Scientist: A phenylalanine stands out from a strand of the target, a DUF4864 domain-containing protein from Hyphomicrobiales, and a 72-residue minibinder lies across it.

The target sequence: MITPQLRRFCLSALLFVAVASPGFAAEGTINQQIDQLLGDHTKYQAVTTKLQQAVVAHDAASVAELVAYPIRVKVNGKEIMLKSARAFVKYYDAIMTPKTTKAIVDQEYDRLFVNYQGIMFGSGQVWISGICHDNACKNFEAKITSIQDDAE

The starting binder: SEAAQVAALRELMRDYAREHPELVRRAVRDPRSPLAEREIQDDLSERWAALGGSVLVSLYFDLGFMAEAADQ

Predicted structure:
């Protein structure tokens, strides 16, 4: 019985391609994108994992260790500059709003947006960027450089 | 060849910017809120994959070039 068509097997092969999101298939993996644009993806992946685990655990100190200081954040609608992890922990609940924590916890690693600035969670609630330790940026730390409850 | 792919990708970016000039202008105006940039890169990546392209769109993405094209 011939029939069919051709049909579903050819389309199934196309579905295998489509299982990798179109941008994912065209751009390579997230790790490849990070390596090409930013550098050593293992640093970014480690910070992503630690951040998500710390937010789930409500571990403010662990989140604070991942932040690059100084950092500008909104506390109750006002922007303030935090200069230390101790200050970050003090304001943790005001910084880490429900929208921001949801954006962190729900973010799938392979669906992160990557550009020259870093990697982005959600619609911009958190950015992790490379902090260079030399002019050539051969040595860098991946740190949280932006936390904001932007609605977009 | 990689050079041929890069040239073709730049033509795609030019064509896209002429089709969607307001989106490109929005991406230029607000680099801290990259939703417009993400939309452009996702669209380009889909079109580029459909053309059989393999070089990374994100690596050769040039918003300044696209902004110039959007004004033509």
């Amino acid at each position: 019985m011939i029939t069919p068509q051709l049909r579903r097997f050819c389309l199934s092969a196309l579905l295998f391609v489509a299982v990798a999101s179109p941008g994912f298939a065209a751009e390579g993996t997230i790790n490849q994108q990070i390596d090409q644009l930013l550098g050593d993806h293992t640093k970014y992946q480690a910070v992503t994992t630690k951040l998500q685990q710390a937010v789930v655990a409500h571990d403010a100190a662990s989140v604070a260790e991942l932040v690059a200081y100084p950092i500008r954040v909104k506390v109750n609608g006002k922007e303030i500059m935090l200069k230390s992890a101790r200050a970050f922990v003090k304001y943790y609940d005001a910084i880490m709003t429900p929208k921001t924590t949801k954006a962190i916890v729900d973010q799938e690693y392979d669906r992160l947006f990557v550009n020259y600035q870093g990697i982005m969670f959600g619609s911009g609630q958190v950015w992790i960027s490379g902090i260079c330790h030399d002019n050539a940026c051969k040595n860098f730390e991946a740190k949280i450089t932006s936390i904001q409850d932007d609605a977009e | 060849s990689e050079a041929a792919q890069v040239a073709a990708l730049r033509e795609l970016m030019r064509d896209y910017a002429r089709e969607h000039p307001e989106l490109v202008r929005r991406a230029v105006r607000d680099p801290r809120s990259p939703l417009a940039e993400r939309e452009i890169q996702d669209d380009l990546s889909e079109r580029w994959a459909a053309l059989g392209g393999s070089v990374l769109v994100s690596l050769y993405f040039d918003l300044g070039f696209m902004a110039e094209a959007a004004d033509q």

How do they meet?

Colleague: That ring is the target's Phe113, and the binder's third helix covers it with Pro34, Glu37, Arg38 and Gln41. Binder Leu35 rests against target Ser123 and Glu152, while the backbone of binder Pro31 hydrogen-bonds to target Gln117. All structures and binding changes here are computed predictions, not laboratory measurements.

Scientist: What happens with Arg38Gly, in that helix?

Colleague: Computed binding goes down. Arg38 lies against target Phe113 and hydrogen-bonds to the backbone of target Arg111. Glycine can do neither, and the design has no reliable placement on the target. Arginine's long stem and polar tip probably suit a ring with exposed backbone nearby.

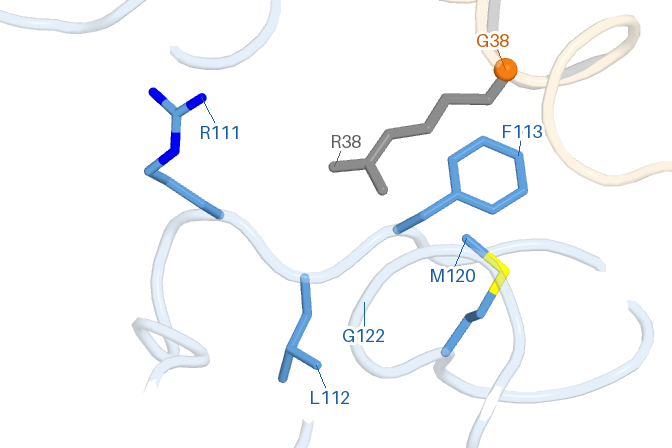
Arg38Gly overlaid on the parent pose near target Arg111 and Phe113, with the old side chain gray, the new one orange and target residues blue. In every panel, a dashed line is a polar contact in that particular model; some don't hold up in repeat predictions, and the text doesn't count them.

Scientist: And Leu59Ile, in a binder loop?

Colleague: It lowers computed binding. Leu59 only grazes target Gln36 and Leu37, yet with isoleucine the pose becomes uncertain. Such light contact explains little, though branching next to the backbone may disturb the loop.

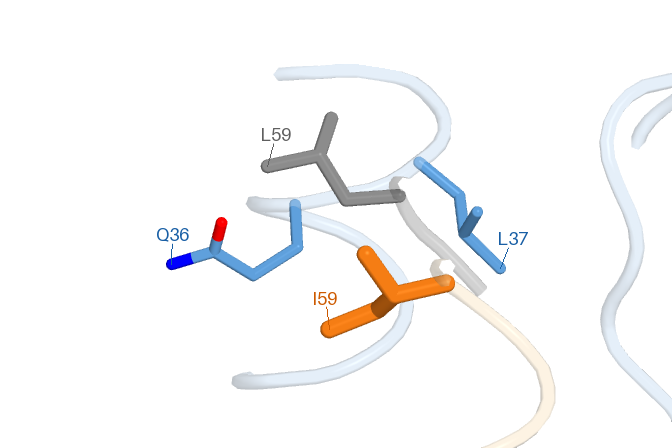
Leu59Ile beside target Gln36 and Leu37.

Scientist: How does Asp42Glu fare, back in the third helix?

Colleague: Computed binding goes up, so this becomes the parent sequence, the one later edits build on. Neither residue holds a steady contact with the target, leaving the gain unexplained at the interface. Glutamate generally favors helices more than aspartate does, which could contribute.

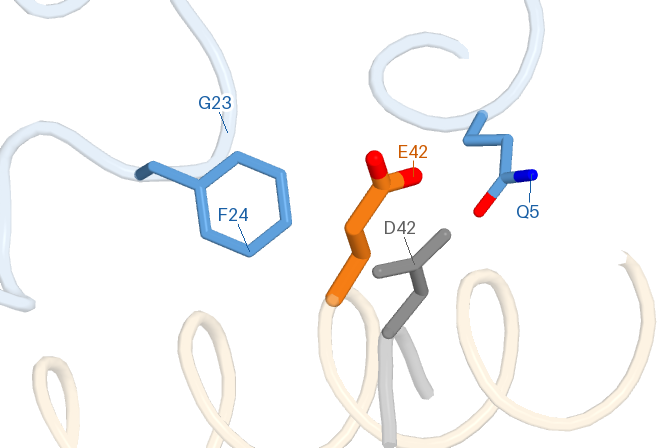
Asp42Glu with target Gln5, Gly23 and Phe24.

Scientist: What about Pro34Gly, at the start of that helix?

Colleague: Up goes computed binding, and the glycine is kept. Proline packs against target Phe113, Met120 and Trp127, which glycine merely brushes. Binder Ser33 also loses its hydrogen bond to the backbone of target Ser123, and binder Leu59 its packing on target Leu37. Those losses cannot explain a gain, but a smaller, more flexible residue may let the neighboring loop settle more comfortably.

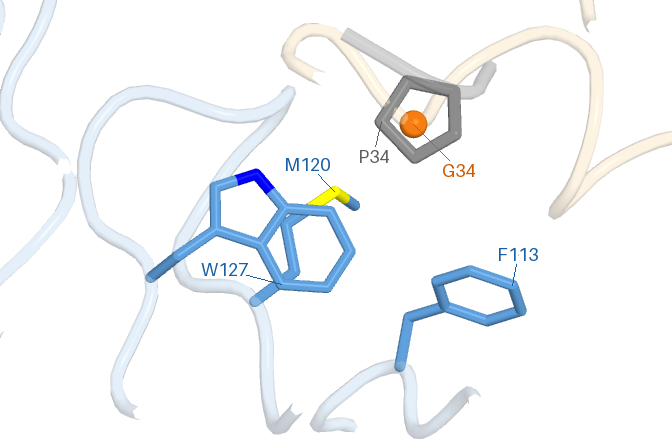
Pro34Gly against target Phe113, Met120 and Trp127.

Scientist: A turn further along, what does Glu37Lys do?

Colleague: Computed binding drops sharply, and the parent sequence stands. Glu37 packs on target Phe113 and Asn115 and hydrogen-bonds to that asparagine. With lysine, no dependable pose emerges. Its amine cannot accept a hydrogen bond as a carboxylate can, so the pairing with Asn115 is a likely casualty.

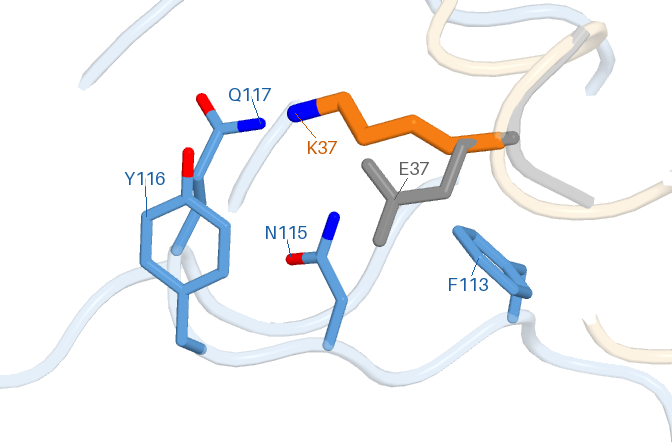
Glu37Lys overlaid on the parent pose near target Phe113 and Asn115.

Scientist: And Arg38Pro + Ser45Asp, both in the same helix?

Colleague: Together they send computed binding far down, with no convincing pose. Proline removes the arginine that reaches target Phe113 and the Arg111 backbone, and it tends to break a helix. Ser45 hydrogen-bonds to target Glu27, so aspartate would put one acid beside another. Either could do harm, and this design cannot separate them.

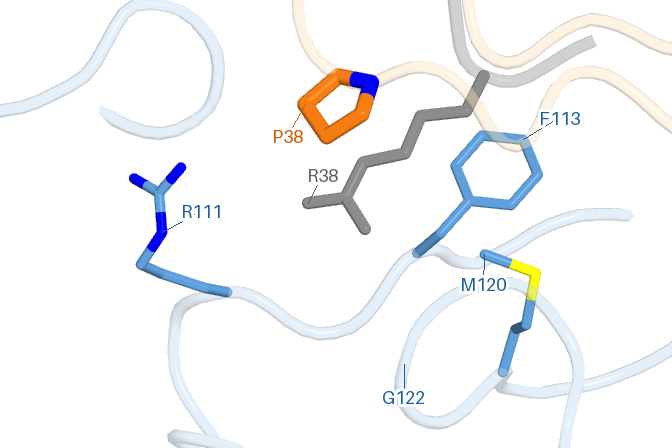
Arg38Pro overlaid on the parent pose near target Arg111 and Phe113.

Scientist: What comes of Asp30Asn, in the loop before the helix?

Colleague: Computed binding rises, and Asn30 joins the parent sequence. Aspartate has no lasting target contact, whereas asparagine hydrogen-bonds to the backbone of target Ala151. The pose shifts: binder Ser33 packs on Ala151 and recovers its bond to target Ser123, while binder Pro31 lets go of target Gln117. A neutral amide that can donate a hydrogen bond plausibly suits a stretch flanked by the target's acidic Asp150 and Glu152.

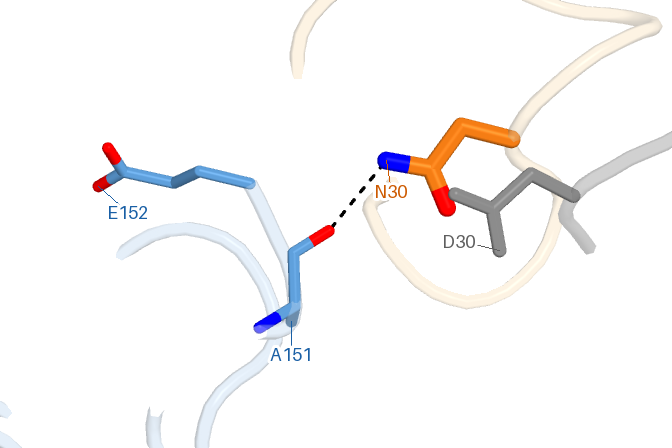
Asp30Asn beside target Ala151 and Glu152.

Scientist: Suppose the proline returns, with Gly34Pro?

Colleague: Computed binding goes down a long way, so glycine stays. Proline again packs on target Phe113, Met120 and Trp127, and binder Pro31 regains target Gln117, but the pose moves and binder Asn30 loses target Ala151. Glycine is favored both with and without Asn30, suggesting that room or flexibility matters more here than hydrophobic packing.

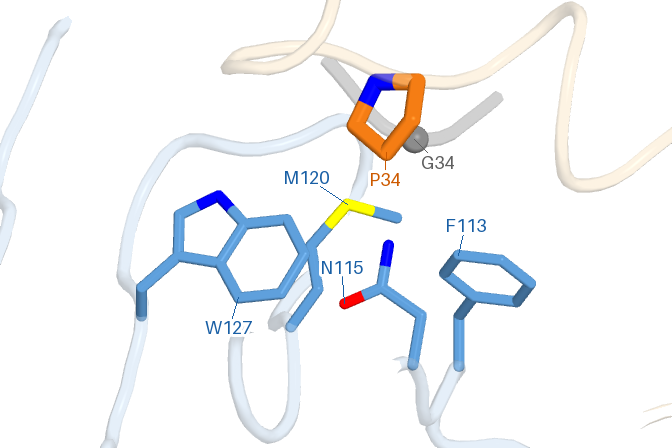
Gly34Pro against target Phe113, Met120 and Trp127.

Scientist: How about Gly34Val + Arg38Val?

Colleague: The pair brings a steep fall in computed binding, and the binder has no trustworthy placement. Valine adds bulk where glycine skims the target's hydrophobic patch. At position 38, it is short and has no polar tip for the backbone of target Arg111. Both are plausible causes, but neither is isolated.

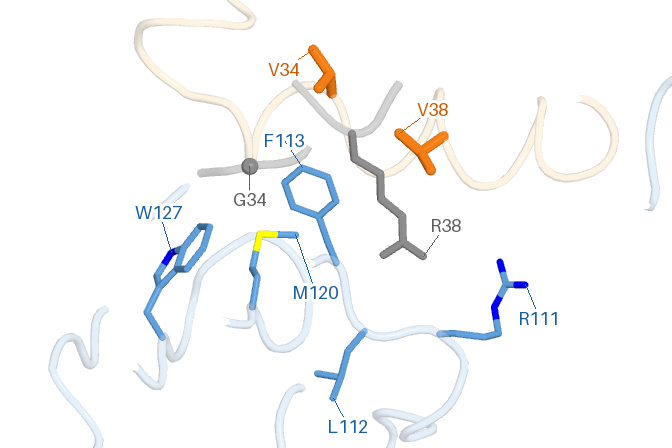
Gly34Val + Arg38Val overlaid on the parent pose near target Arg111, Phe113, Met120 and Trp127.

Scientist: In the loop again, what does Arg32Leu give?

Colleague: Lower computed binding. Leucine preserves the backbone hydrogen bonds to target Trp127 and Gln148, but gives up arginine's side-chain bond and packing with Gln148. Binder Asn30 and Ser33 also come away from target Ala151, although binder Pro31 regains target Gln117. The long polar side chain seems to help seat the whole loop.

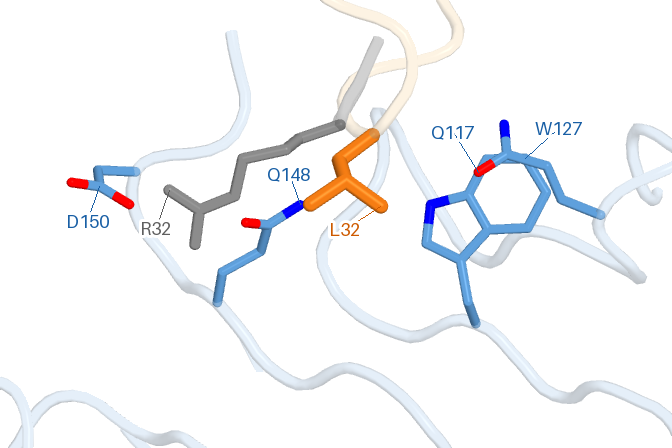
Arg32Leu near target Trp127, Gln148 and Asp150.

Scientist: And in combination, Arg32Leu + Leu59Tyr?

Colleague: Computed binding again goes down relative to the parent sequence, so neither edit is kept. Tyrosine packs on target Gln36, which Leu59 hardly reaches, but the loop around Leu32 suffers the same losses at target Gln148 and Ala151. Whatever tyrosine contributes, it does not make up for replacing the arginine.

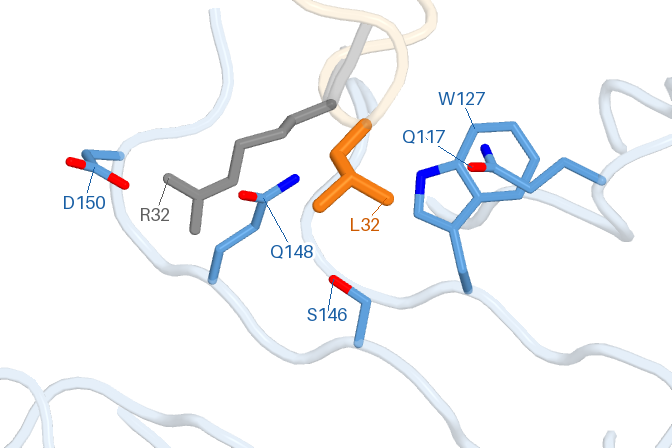
Arg32Leu, from the combined design, near target Trp127, Gln148 and Asp150.

Scientist: What about Leu56Ile, in the loop after the helix?

Colleague: That takes computed binding down heavily. Both residues pack on target Glu27, and the visible loss is elsewhere, between binder Ser58 and target Leu37. The contacts do not account for so large a fall. Isoleucine's branch near the backbone may fit this loop poorly.

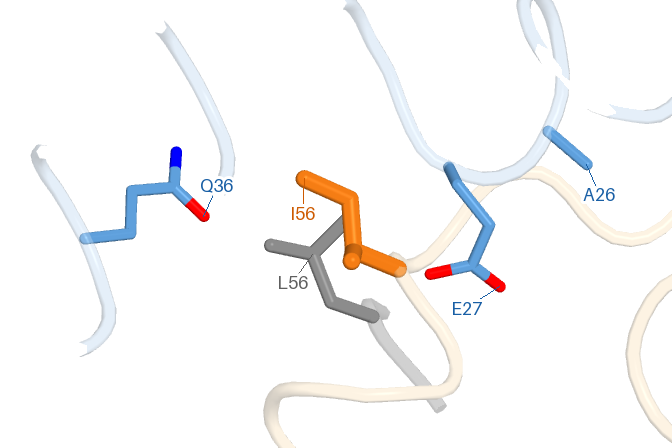
Leu56Ile near target Ala26, Glu27 and Gln36.

Scientist: And Leu56Lys + Phe61Leu, both loop positions?

Colleague: With these, computed binding goes up, and both enter the parent sequence. Lysine still packs on target Glu27 and adds a hydrogen bond to the backbone of target Ala26. Position 61 has no steady target contact before or after. Binder Pro31 regains target Gln117, binder Leu59 replaces Ser58 against target Leu37, and binder Gln41 leaves target Phe113. A flexible, positive side chain beside an acid makes chemical sense, but the credit belongs to the pair.

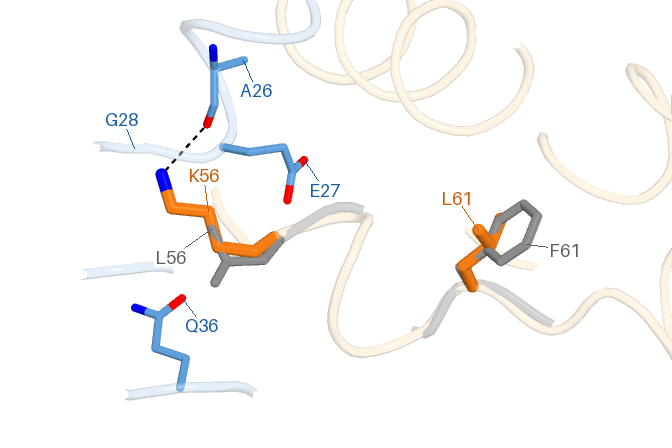
Leu56Lys + Phe61Leu, with target Ala26, Glu27, Gly28 and Gln36.

Scientist: Returning to the helix, how does Leu35Gly + Glu42Met do?

Colleague: Computed binding falls a great deal, and the pose is no longer well defined. Glycine removes leucine's packing on target Ser123 and Glu152 and may loosen the helix. Methionine replaces a glutamate that by now lightly touches target Ser21, Gly23 and Phe24. Losing leucine is the more obvious suspect, but neither edit appears alone.

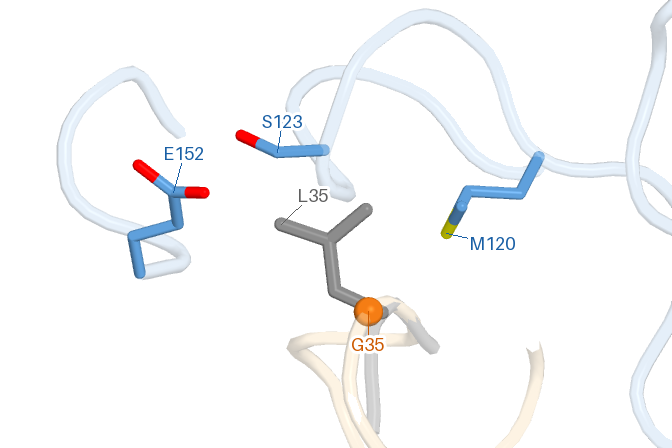
Leu35Gly overlaid on the parent pose near target Ser123 and Glu152.

Scientist: What does Glu46Ala do, further down that helix?

Colleague: Computed binding holds about level, and the parent sequence retains glutamate. Glu46 packs on target Pro22, while alanine just brushes target Gly23. That packing appears dispensable, or alanine's preference for helices offsets its loss.

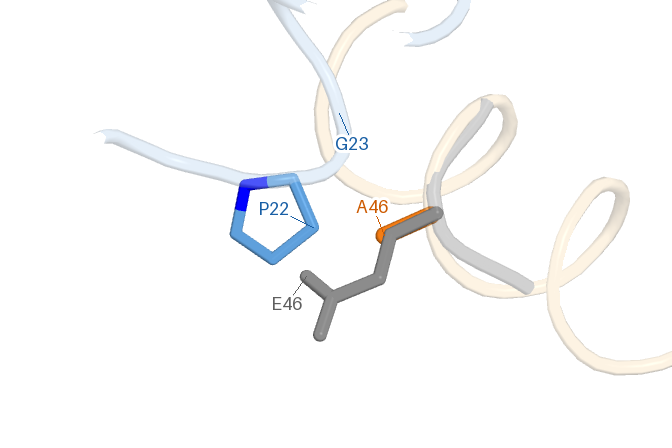
Glu46Ala near target Pro22 and Gly23.

Scientist: And Arg38Thr?

Colleague: There is a large drop in computed binding, with no reliable pose, so arginine stays. Threonine can hydrogen-bond, but it is probably too short to cover target Phe113 and reach the backbone of target Arg111. Every design that replaces Arg38 loses a dependable placement.

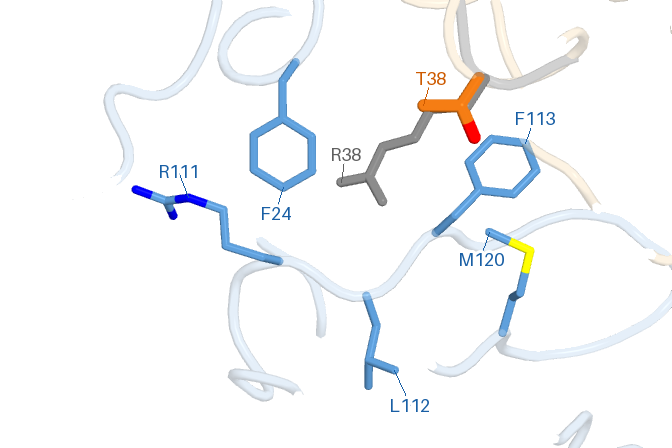
Arg38Thr overlaid on the parent pose near target Arg111 and Phe113.

Scientist: Which design comes out best overall?

Colleague: The one carrying Asp30Asn + Pro34Gly + Asp42Glu + Leu56Lys + Phe61Leu. Its computed binding is far above the start, and its interface is predicted with confidence.

Its sequence: SEAAQVAALRELMRDYAREHPELVRRAVRNPRSGLAEREIQEDLSERWAALGGSVKVSLYLDLGFMAEAADQ

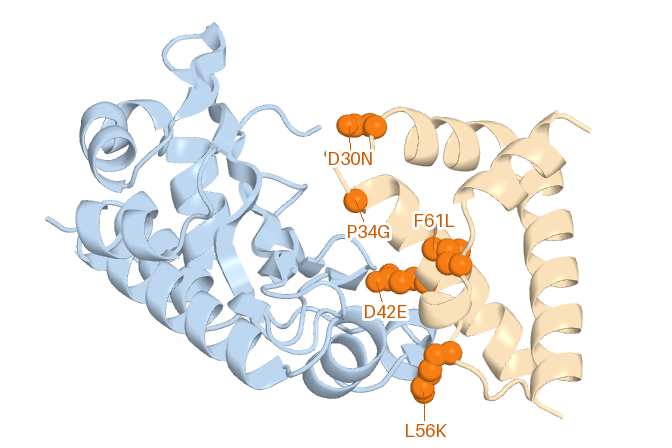
The final complex, with the target pale blue, the binder pale orange and side chains that differ from the start as orange spheres.

Scientist: So what does this target want from a binder?

Colleague: Around target Phe113, the predictions favor long side chains that both pack and hydrogen-bond: binder Glu37 reaching target Asn115, and binder Arg38 reaching the backbone of target Arg111. They prefer glycine to proline at binder position 34, even at the cost of packing. Binder Leu35 supplies a hydrophobic contact with target Ser123 and Glu152, though its own contribution is not isolated.

In the preceding loop, they favor a neutral amide at binder position 30 for target Ala151, and arginine at 32, which holds target Gln148 and, in the final design, forms a salt bridge with target Asp150. At the other end, target Glu27 takes hydrogen bonds from binder Ser45, Ser58 and the backbone of Val57, with binder Lys56 alongside. Binder Leu59 rests on target Gln36 and Leu37, and its backbone bonds to target Tyr116. Glutamate is preferred to aspartate at binder position 42, while 46 tolerates alanine.

The predictions disfavor shortening binder Arg38, reversing the charge at 37, putting leucine at 32, and swapping leucine for isoleucine at 56 or 59.